The target is a GrdX family protein from Bacillota.

Target sequence: MIITNNDWVYQKFKDSCNVLFIKGSYRDVLVKVRDKIQEGHELLTHPLSSSLKPNETPYKSIIISENKGTLNFDSVYIIENSIMSYDKFNKNKLINLTDKIIEDFKLIDLTVLESALDI

Starting nanobody, numbered sequentially along the chain: QVQLVESGGGLVQAGGSLRLSCGASGTTLIPLLTGWYRQASGKQRELVASIFSSGSTNYADSVKGRFTISRDNAKNTVYLQMNSLKPEDTAVYYCKAYYRSRGGSDSYWGQGTQVTVSS

Predicted structure:
């Protein structure tokens, strides 16, 4: 299951994967992933990019398990720390994003997701 | 229909250089992003270098300072200059290009070219 606020990811994968589109911020994606982890889903990808700080991009796609199980403690730990780190870095908002810069951020997120899917 | 063709692979001694080319046919459009990927036997495919339509570039840490990605828009071709080659650079090298489509991007892979670096 892909949880994303990136419309380019949604449009590309909506017909081949289970995609949950979040009409909102990067933080809204993190919160939705946290809620899914509490329901018994596991993280399959990391919620934060090693290459970009959370305040540098508005877009994120995260993969979680399709099936529910018992609460996965490692996933809970990772997502809670990711939200805390996001909140610490979110004091410096991006300003004056052009349409081209927005597209480049959407494309970066898409390429990271495809690498995680090995496609 | 867009087709990507890699060329310039081959056998080279450690410390040598190769220049890979990724030629695009079936379109006159400049891609939003072109990436070079490599896959060593038994390993996952990894991003090596990328170039945006703006000219902005990104490199994997393992190749930074040794590899250079560039574009010739008149020839609709993207290059990867590989210097100071190491045996660890041995892989099949693929190009991937992303083109604007309605609501996102369409992407295309090349067939790959073998690079072998002997010690």
């Amino acid at each position: 299951m892909i949880i994303t606020n990136n419309d380019w990811v949604y449009q590309k994968f909506k017909d081949s994967c289970n995609v949950l589109f979040i009409k909102g911020s990067y933080r809204d994606v993190l919160v939705k992933v946290r809620d899914k982890i509490q329901e018994g889903h596991e993280l399959l990808t990391h919620p934060l990019s090693s290459s970009l700080k959370p305040n540098e991009t508005p877009y994120k796609s995260i993969i979680i398990s399709e099936n529910k199980g018992t609460l996965n403690f490692d996933s809970v730990y990772i997502i809670e720390n990711s939200i805390m780190s996001y909140d610490k870095f979110n004091k410096n908002k991006l300003i004056n994003l052009t349409d081209k810069i927005i597209e480049d951020f959407k494309l970066i997120d898409l390429t990271v997701l495809e690498s995680a899917l090995d496609i | 229909q867009v087709q990507l063709v890699e060329s310039g692979g081959g056998l080279v001694q450690a410390g040598g250089s190769l220049r890979l080319s990724c030629g695009a046919s079936g379109t006159t459009l400049i891609p939003l992003l072109t990436g070079w990927y490599r896959q060593a036997s038994g390993k996952q495919r990894e991003l090596v270098a990328s170039i945006f339509s703006s000219g902005s570039t990104n490199y994997a840490d393992s190749v930074k300072g040794r590899f250079t990605i560039s574009r010739d828009n008149a020839k609709n071709t993207v290059y990867l200059q590989m210097n100071s080659l190491k045996p660890e650079d041995t892989a099949v090298y693929y190009c991937k290009a992303y083109y604007r489509s309605r609501g996102g991007s369409d992407s295309y892979w090349g067939q790959g070219t073998q690079v072998t670096v002997s010690s």

All structures here are computed, and every statement about binding is a prediction drawn from a modeled interface rather than a measurement.

Problem: What does the replacement F52Y do in the nanobody's CDR2?

Solution: Predicted binding is greatly reduced. F52 packs against the target's D104 and I108, but with tyrosine the model finds no reliable way to place the binder. The added hydroxyl may be hard to accommodate there.

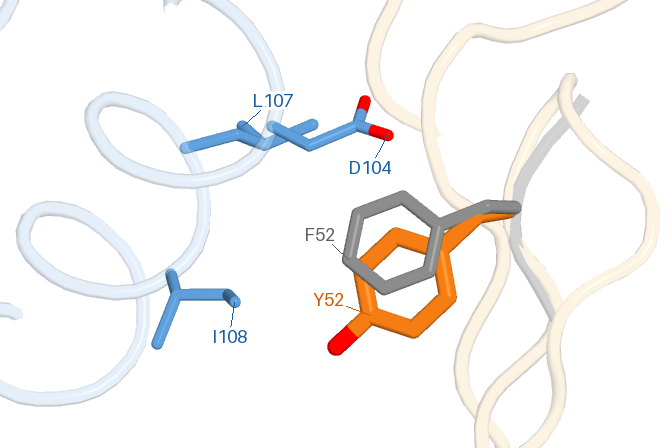
F52Y laid onto the earlier pose near target D104, L107 and I108, with the old side chain gray, the new one orange and target residues blue. These views use one predicted model apiece and draw its polar contacts as dashes; the description keeps to bonds found in a majority of the models.

Problem: How does S105V, in CDR3, compare with the starting design?

Solution: The variant is far less likely to bind, by the model. S105 rests against the target's W8, and valine leaves the complex unresolved. A greasier residue might seem to suit tryptophan, but valine's branching may fit this loop poorly.

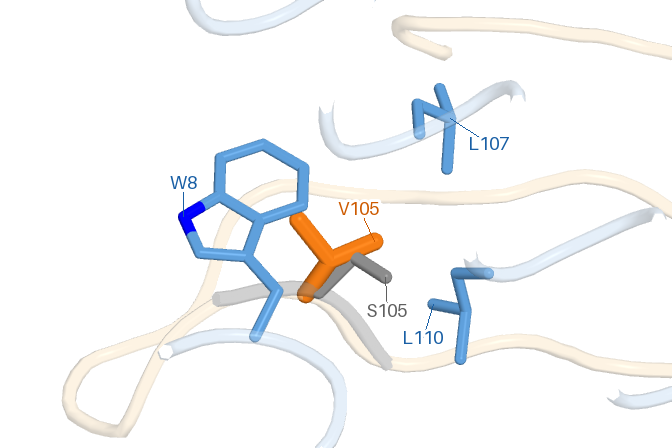
S105V laid onto the earlier pose, with target W8, L107 and L110.

Problem: What happens with F52L in CDR2?

Solution: Predicted binding is improved, and this becomes the best design so far. Leucine keeps phenylalanine's packing against target D104 and gives up I108. The contacts alone do not explain the gain, though a nonpolar side chain without a rigid ring may sit more easily against the target's helix.

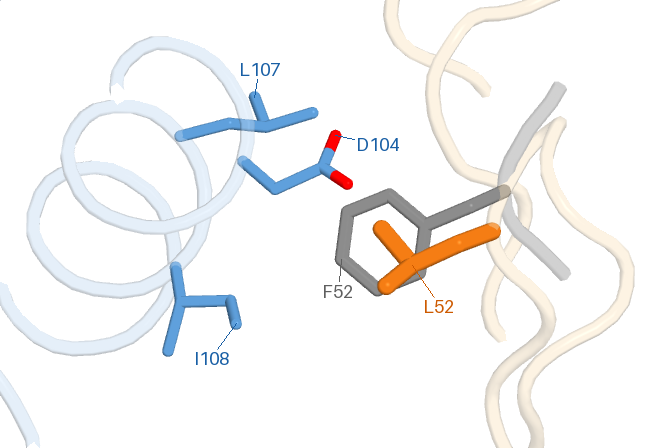
F52L beside target D104, L107 and I108.

Problem: With L52 carried forward, what is the effect of S54G in CDR2?

Solution: It sharply reduces predicted binding. Serine and glycine both only graze the target's K100, so the contacts offer no explanation. Serine may help hold the loop's shape.

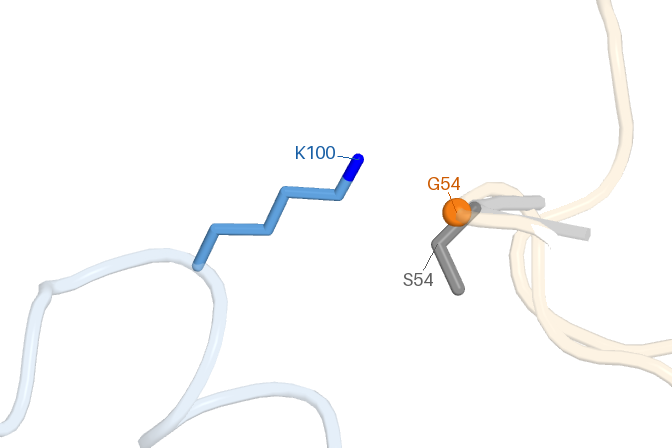
S54G near target K100.

Problem: How does the design respond to Y98Q in CDR3?

Solution: By the model, it is much less likely to bind. Y98 lies against target L107, L110, T111 and E114, and also hydrogen bonds to E114. With glutamine, no dependable complex emerges. An amide can form hydrogen bonds, but it probably cannot replace the ring's broad packing surface.

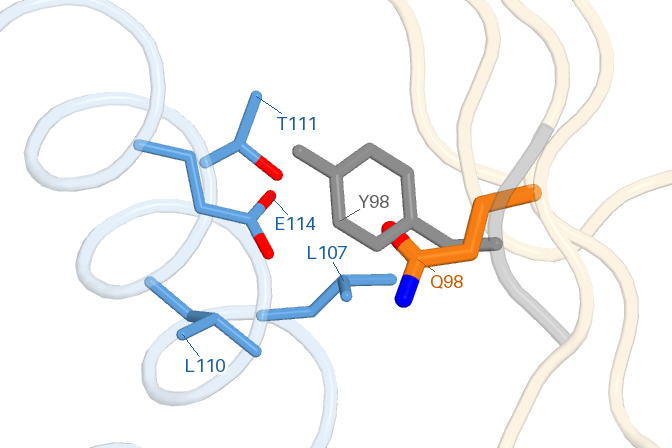
Y98Q with target L107, L110, T111 and E114.

Problem: What follows from S53L in CDR2?

Solution: Predicted binding is reduced. S53 hydrogen bonds to the target's K100, whereas leucine has no polar group to offer and makes no lasting contact. The binder's L52 picks up packing against target I108, but that apparently does not make up for the lost bond.

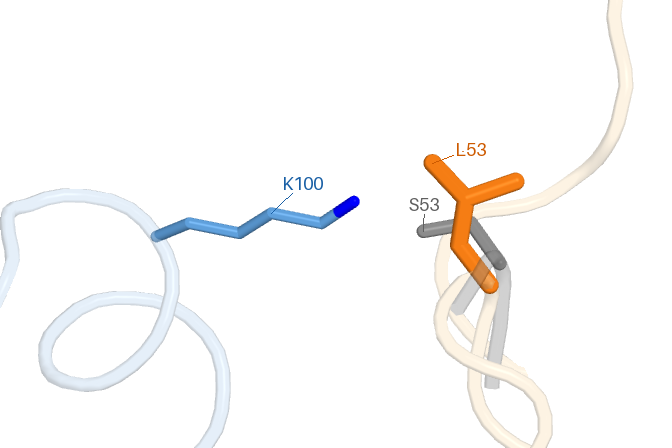
S53L near target K100.

Problem: Where does R100H, in CDR3, leave the design?

Solution: Far less likely to bind, according to the model. The binder's R100 forms a salt bridge with target E103, and with histidine the binder's placement becomes uncertain. Histidine is shorter and mostly uncharged at neutral pH, so it probably cannot sustain that pairing.

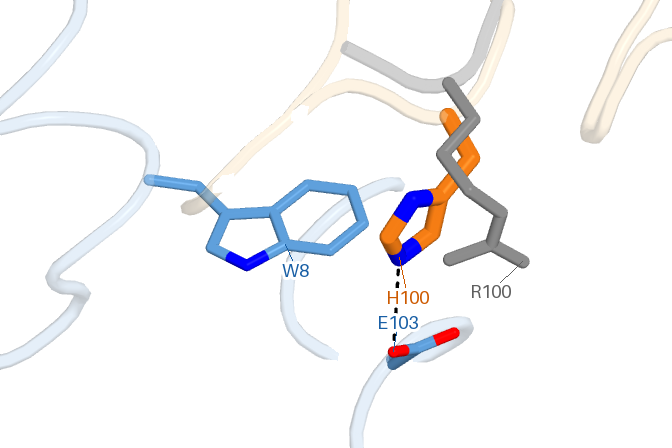
R100H with target W8 and E103.

Problem: What does G104R do in CDR3?

Solution: Predicted binding is strongly reduced. The binder's G104 only brushes target W8, and the arginine variant has no convincing bound arrangement. The loop may need glycine's flexibility, or the new positive charge may sit badly near target K12.

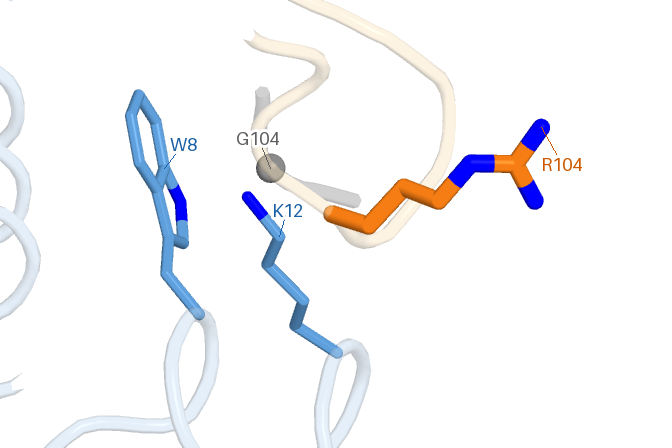
G104R laid onto the earlier pose, with target W8 and K12.

Problem: How does Y98R fare in CDR3?

Solution: The model makes it much less likely to bind. Arginine could in principle pair with target E114, yet no reliable complex forms. As with glutamine, a flexible polar chain seems a poor substitute for tyrosine across target L107, L110 and T111.

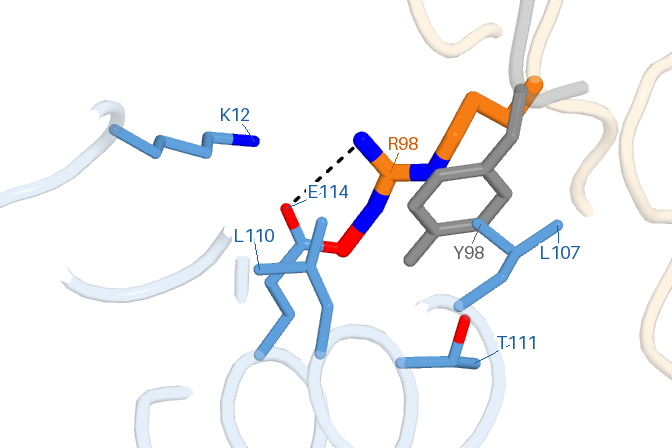
Y98R with target K12, L107, L110, T111 and E114.

Problem: And what about Y98F at the same position?

Solution: Predicted binding is again greatly reduced. Phenylalanine keeps the ring and lacks only the hydroxyl, but the model cannot place this variant with confidence. That points to the hydrogen bond with target E114 as important. Taken together, the replacements here suggest that the site needs both ring and hydroxyl.

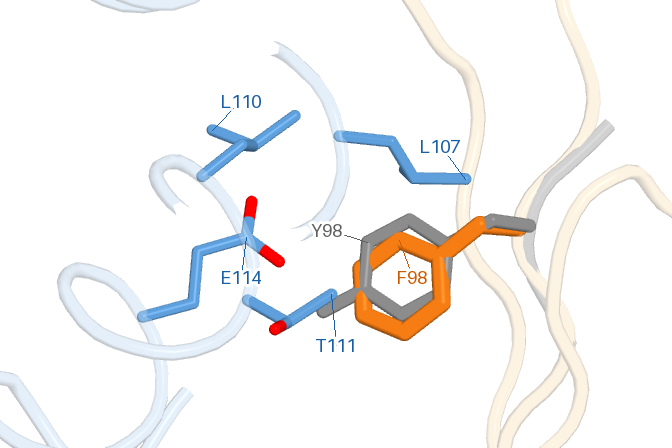
Y98F laid onto the earlier pose, with target L107, L110, T111 and E114.

Problem: What comes of S107T in CDR3?

Solution: A large reduction in predicted binding. The binder's S107 hydrogen bonds to target K12, and although threonine also carries a hydroxyl, the complex becomes uncertain. Its extra methyl may crowd the site or turn the hydroxyl away.

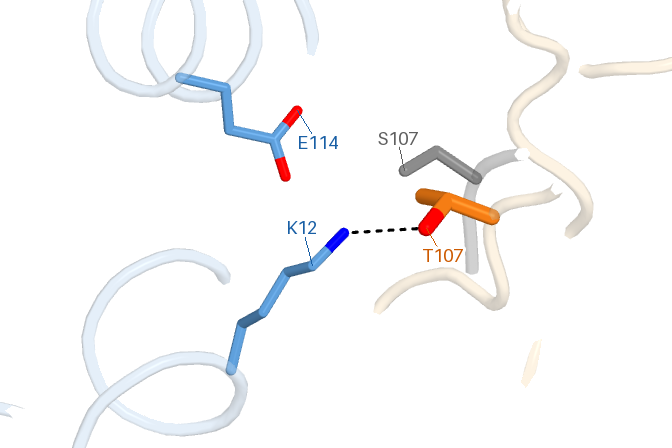
S107T with target K12 and E114.

Problem: How does S54I affect the design in CDR2?

Solution: The variant is far less likely to bind, by the model. Serine makes only glancing contact with target K100, and isoleucine yields no trustworthy placement. A bulky nonpolar group may be unwelcome beside the target's charged K100 and D104, or may disturb the loop.

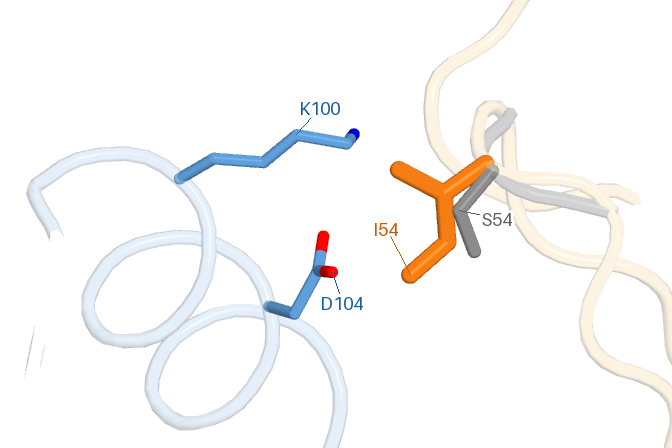
S54I laid onto the earlier pose, with target K100 and D104.

Problem: What does S54Q do at that position?

Solution: Here too, predicted binding is heavily reduced. Glutamine is polar, yet serine's light touch on target K100 gives way to an unresolved complex. Since glycine, isoleucine and glutamine all fare poorly, CDR2 may depend on a small hydroxyl side chain for its shape.

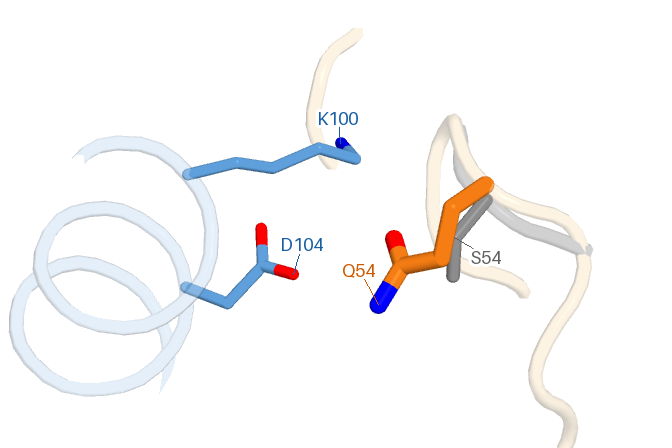
S54Q laid onto the earlier pose, with target K100 and D104.

Problem: What is the result of L33R in CDR1?

Solution: Predicted binding is much reduced. Arginine packs against target L107 and T111 just as leucine does, so the identity of its partners does not explain the drop. The likely cost is placing a charge against a largely nonpolar patch.

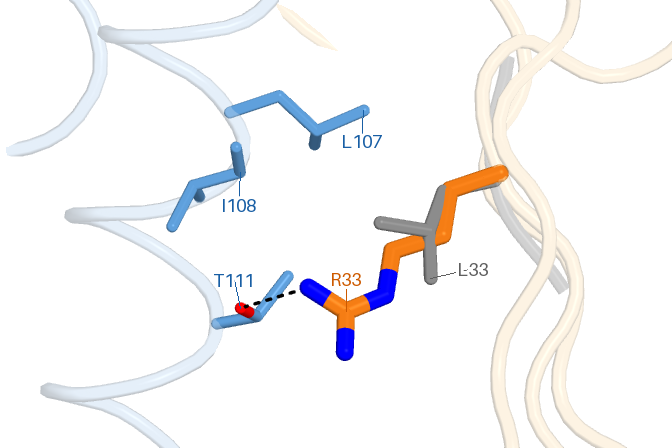
L33R with target L107, I108 and T111.

Problem: What happens with S105P in CDR3?

Solution: The design is more likely to bind, by the model, and becomes the best design so far. Serine packs only against target W8, while proline also reaches L107 and L110. Meanwhile, the binder's L32 loses its contacts with target W8 and L107. Proline's compact ring seems to fit this hydrophobic patch and may fix the loop in a useful bend, which valine would not do.

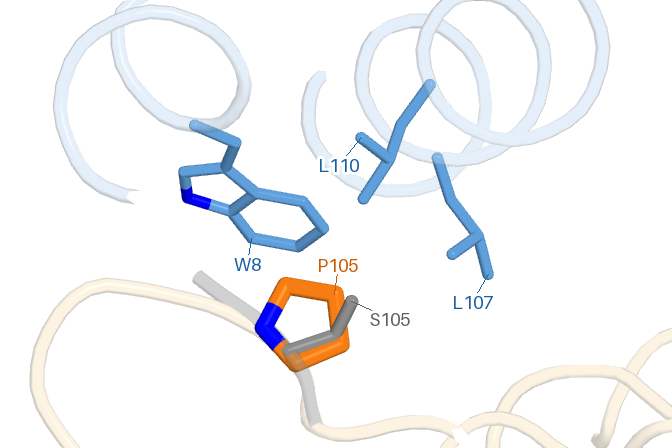
S105P with target W8, L107 and L110.

Problem: With L52 and P105 both in place, what does P105Y do?

Solution: It greatly reduces predicted binding. Proline's packing against target W8, L107 and L110 gives way to a complex the model cannot settle. Tyrosine is much larger and releases the backbone constraint. Alongside the valine result, this suggests that shape matters more here than nonpolar surface alone.

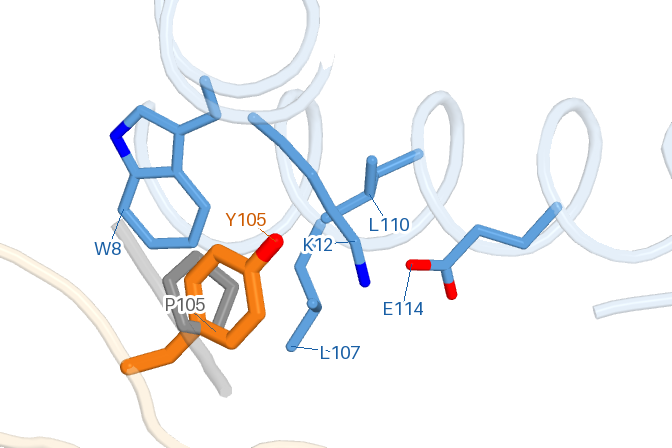
P105Y with target W8, K12, L107, L110 and E114.

Problem: How does L33E fare in CDR1?

Solution: By the model, binding becomes far less likely. Leucine covers target L107 and T111, while glutamate produces no dependable arrangement. This patch appears to tolerate a negative charge no better than a positive one.

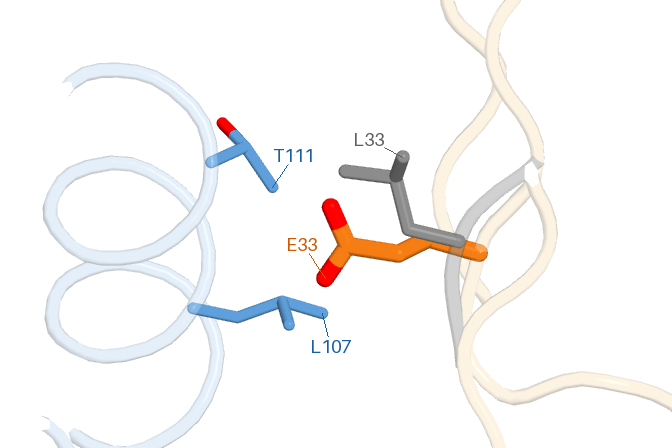
L33E laid onto the earlier pose, with target L107 and T111.

Problem: And what is the effect of L33N?

Solution: Predicted binding is sharply reduced. Asparagine keeps contact with target L107 but loses T111, and the binder's Y98 no longer packs against target L110. Even an uncharged polar group of about leucine's size does poorly, which suggests that this position needs to be hydrophobic.

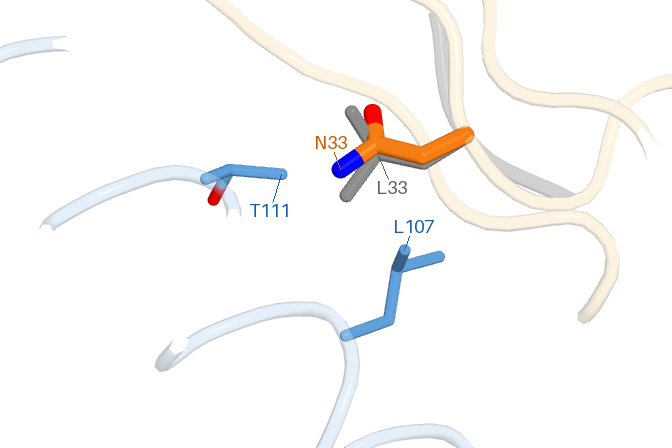
L33N with target L107 and T111.

Problem: What does L52M do in CDR2?

Solution: Predicted binding is essentially unchanged, so L52 stays. Methionine keeps leucine's packing against target D104 and adds I108. Phenylalanine also reaches I108, so that contact does not seem decisive. Nonpolar side chains without a ring appear to suit the position best.

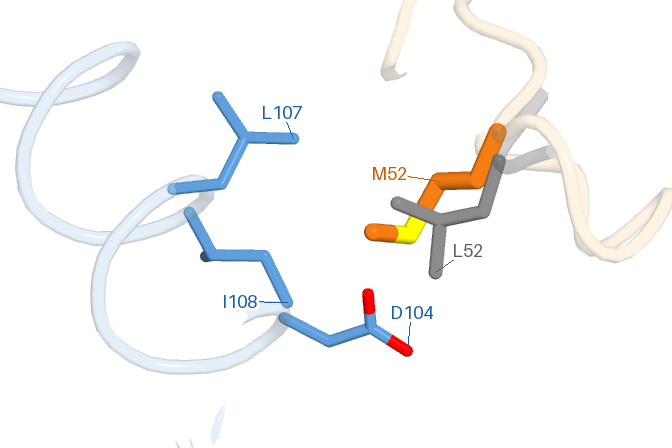
L52M beside target D104, L107 and I108.

The best design overall carries F52L and S105P. It is predicted to bind far better than the starting nanobody, though the model is only moderately confident in its interface.

Final sequence: QVQLVESGGGLVQAGGSLRLSCGASGTTLIPLLTGWYRQASGKQRELVASILSSGSTNYADSVKGRFTISRDNAKNTVYLQMNSLKPEDTAVYYCKAYYRSRGGPDSYWGQGTQVTVSS

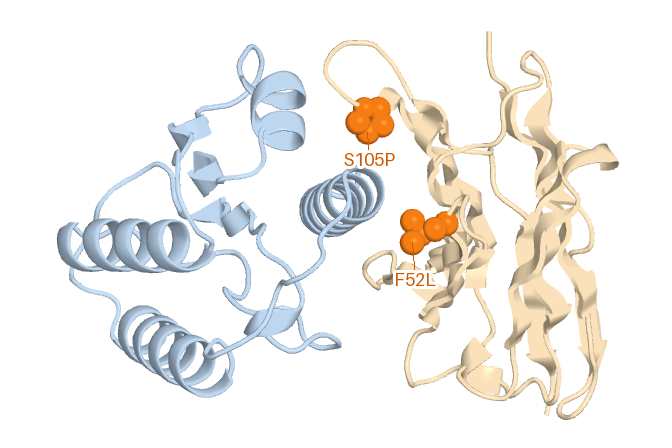
The whole final complex, with the target pale blue, the binder pale orange and the side chains that differ from the start as orange spheres.

For this target, the predictions favor close-fitting cover over the helical surface formed by its W8, L107, L110 and T111. On the binder, that means hydrophobic L33, compact and rigid P105, and Y98, which both packs and hydrogen bonds to target E114. Leucine or methionine suits binder position 52, against target D104.

Around this center, the predictions favor keeping the polar partners: binder S53 with target K100, binder R100 with target E103, and binder S107 with target K12. In the final model, binder K96 also pairs with target E114 and hydrogen bonds to the backbone of target I119. From the framework, R45 forms a salt bridge with target D118 and W109 packs against target I119. No trial tests K96, R45 or W109.

On the binder, the predictions argue against polar or charged residues at 33, aromatic rings at 52, and valine or tyrosine at 105. They also favor leaving S54 and G104 alone, although both hardly touch the target. Even conservative replacements call for care, since removing a hydroxyl from Y98 or adding a methyl to S107 greatly reduces predicted binding.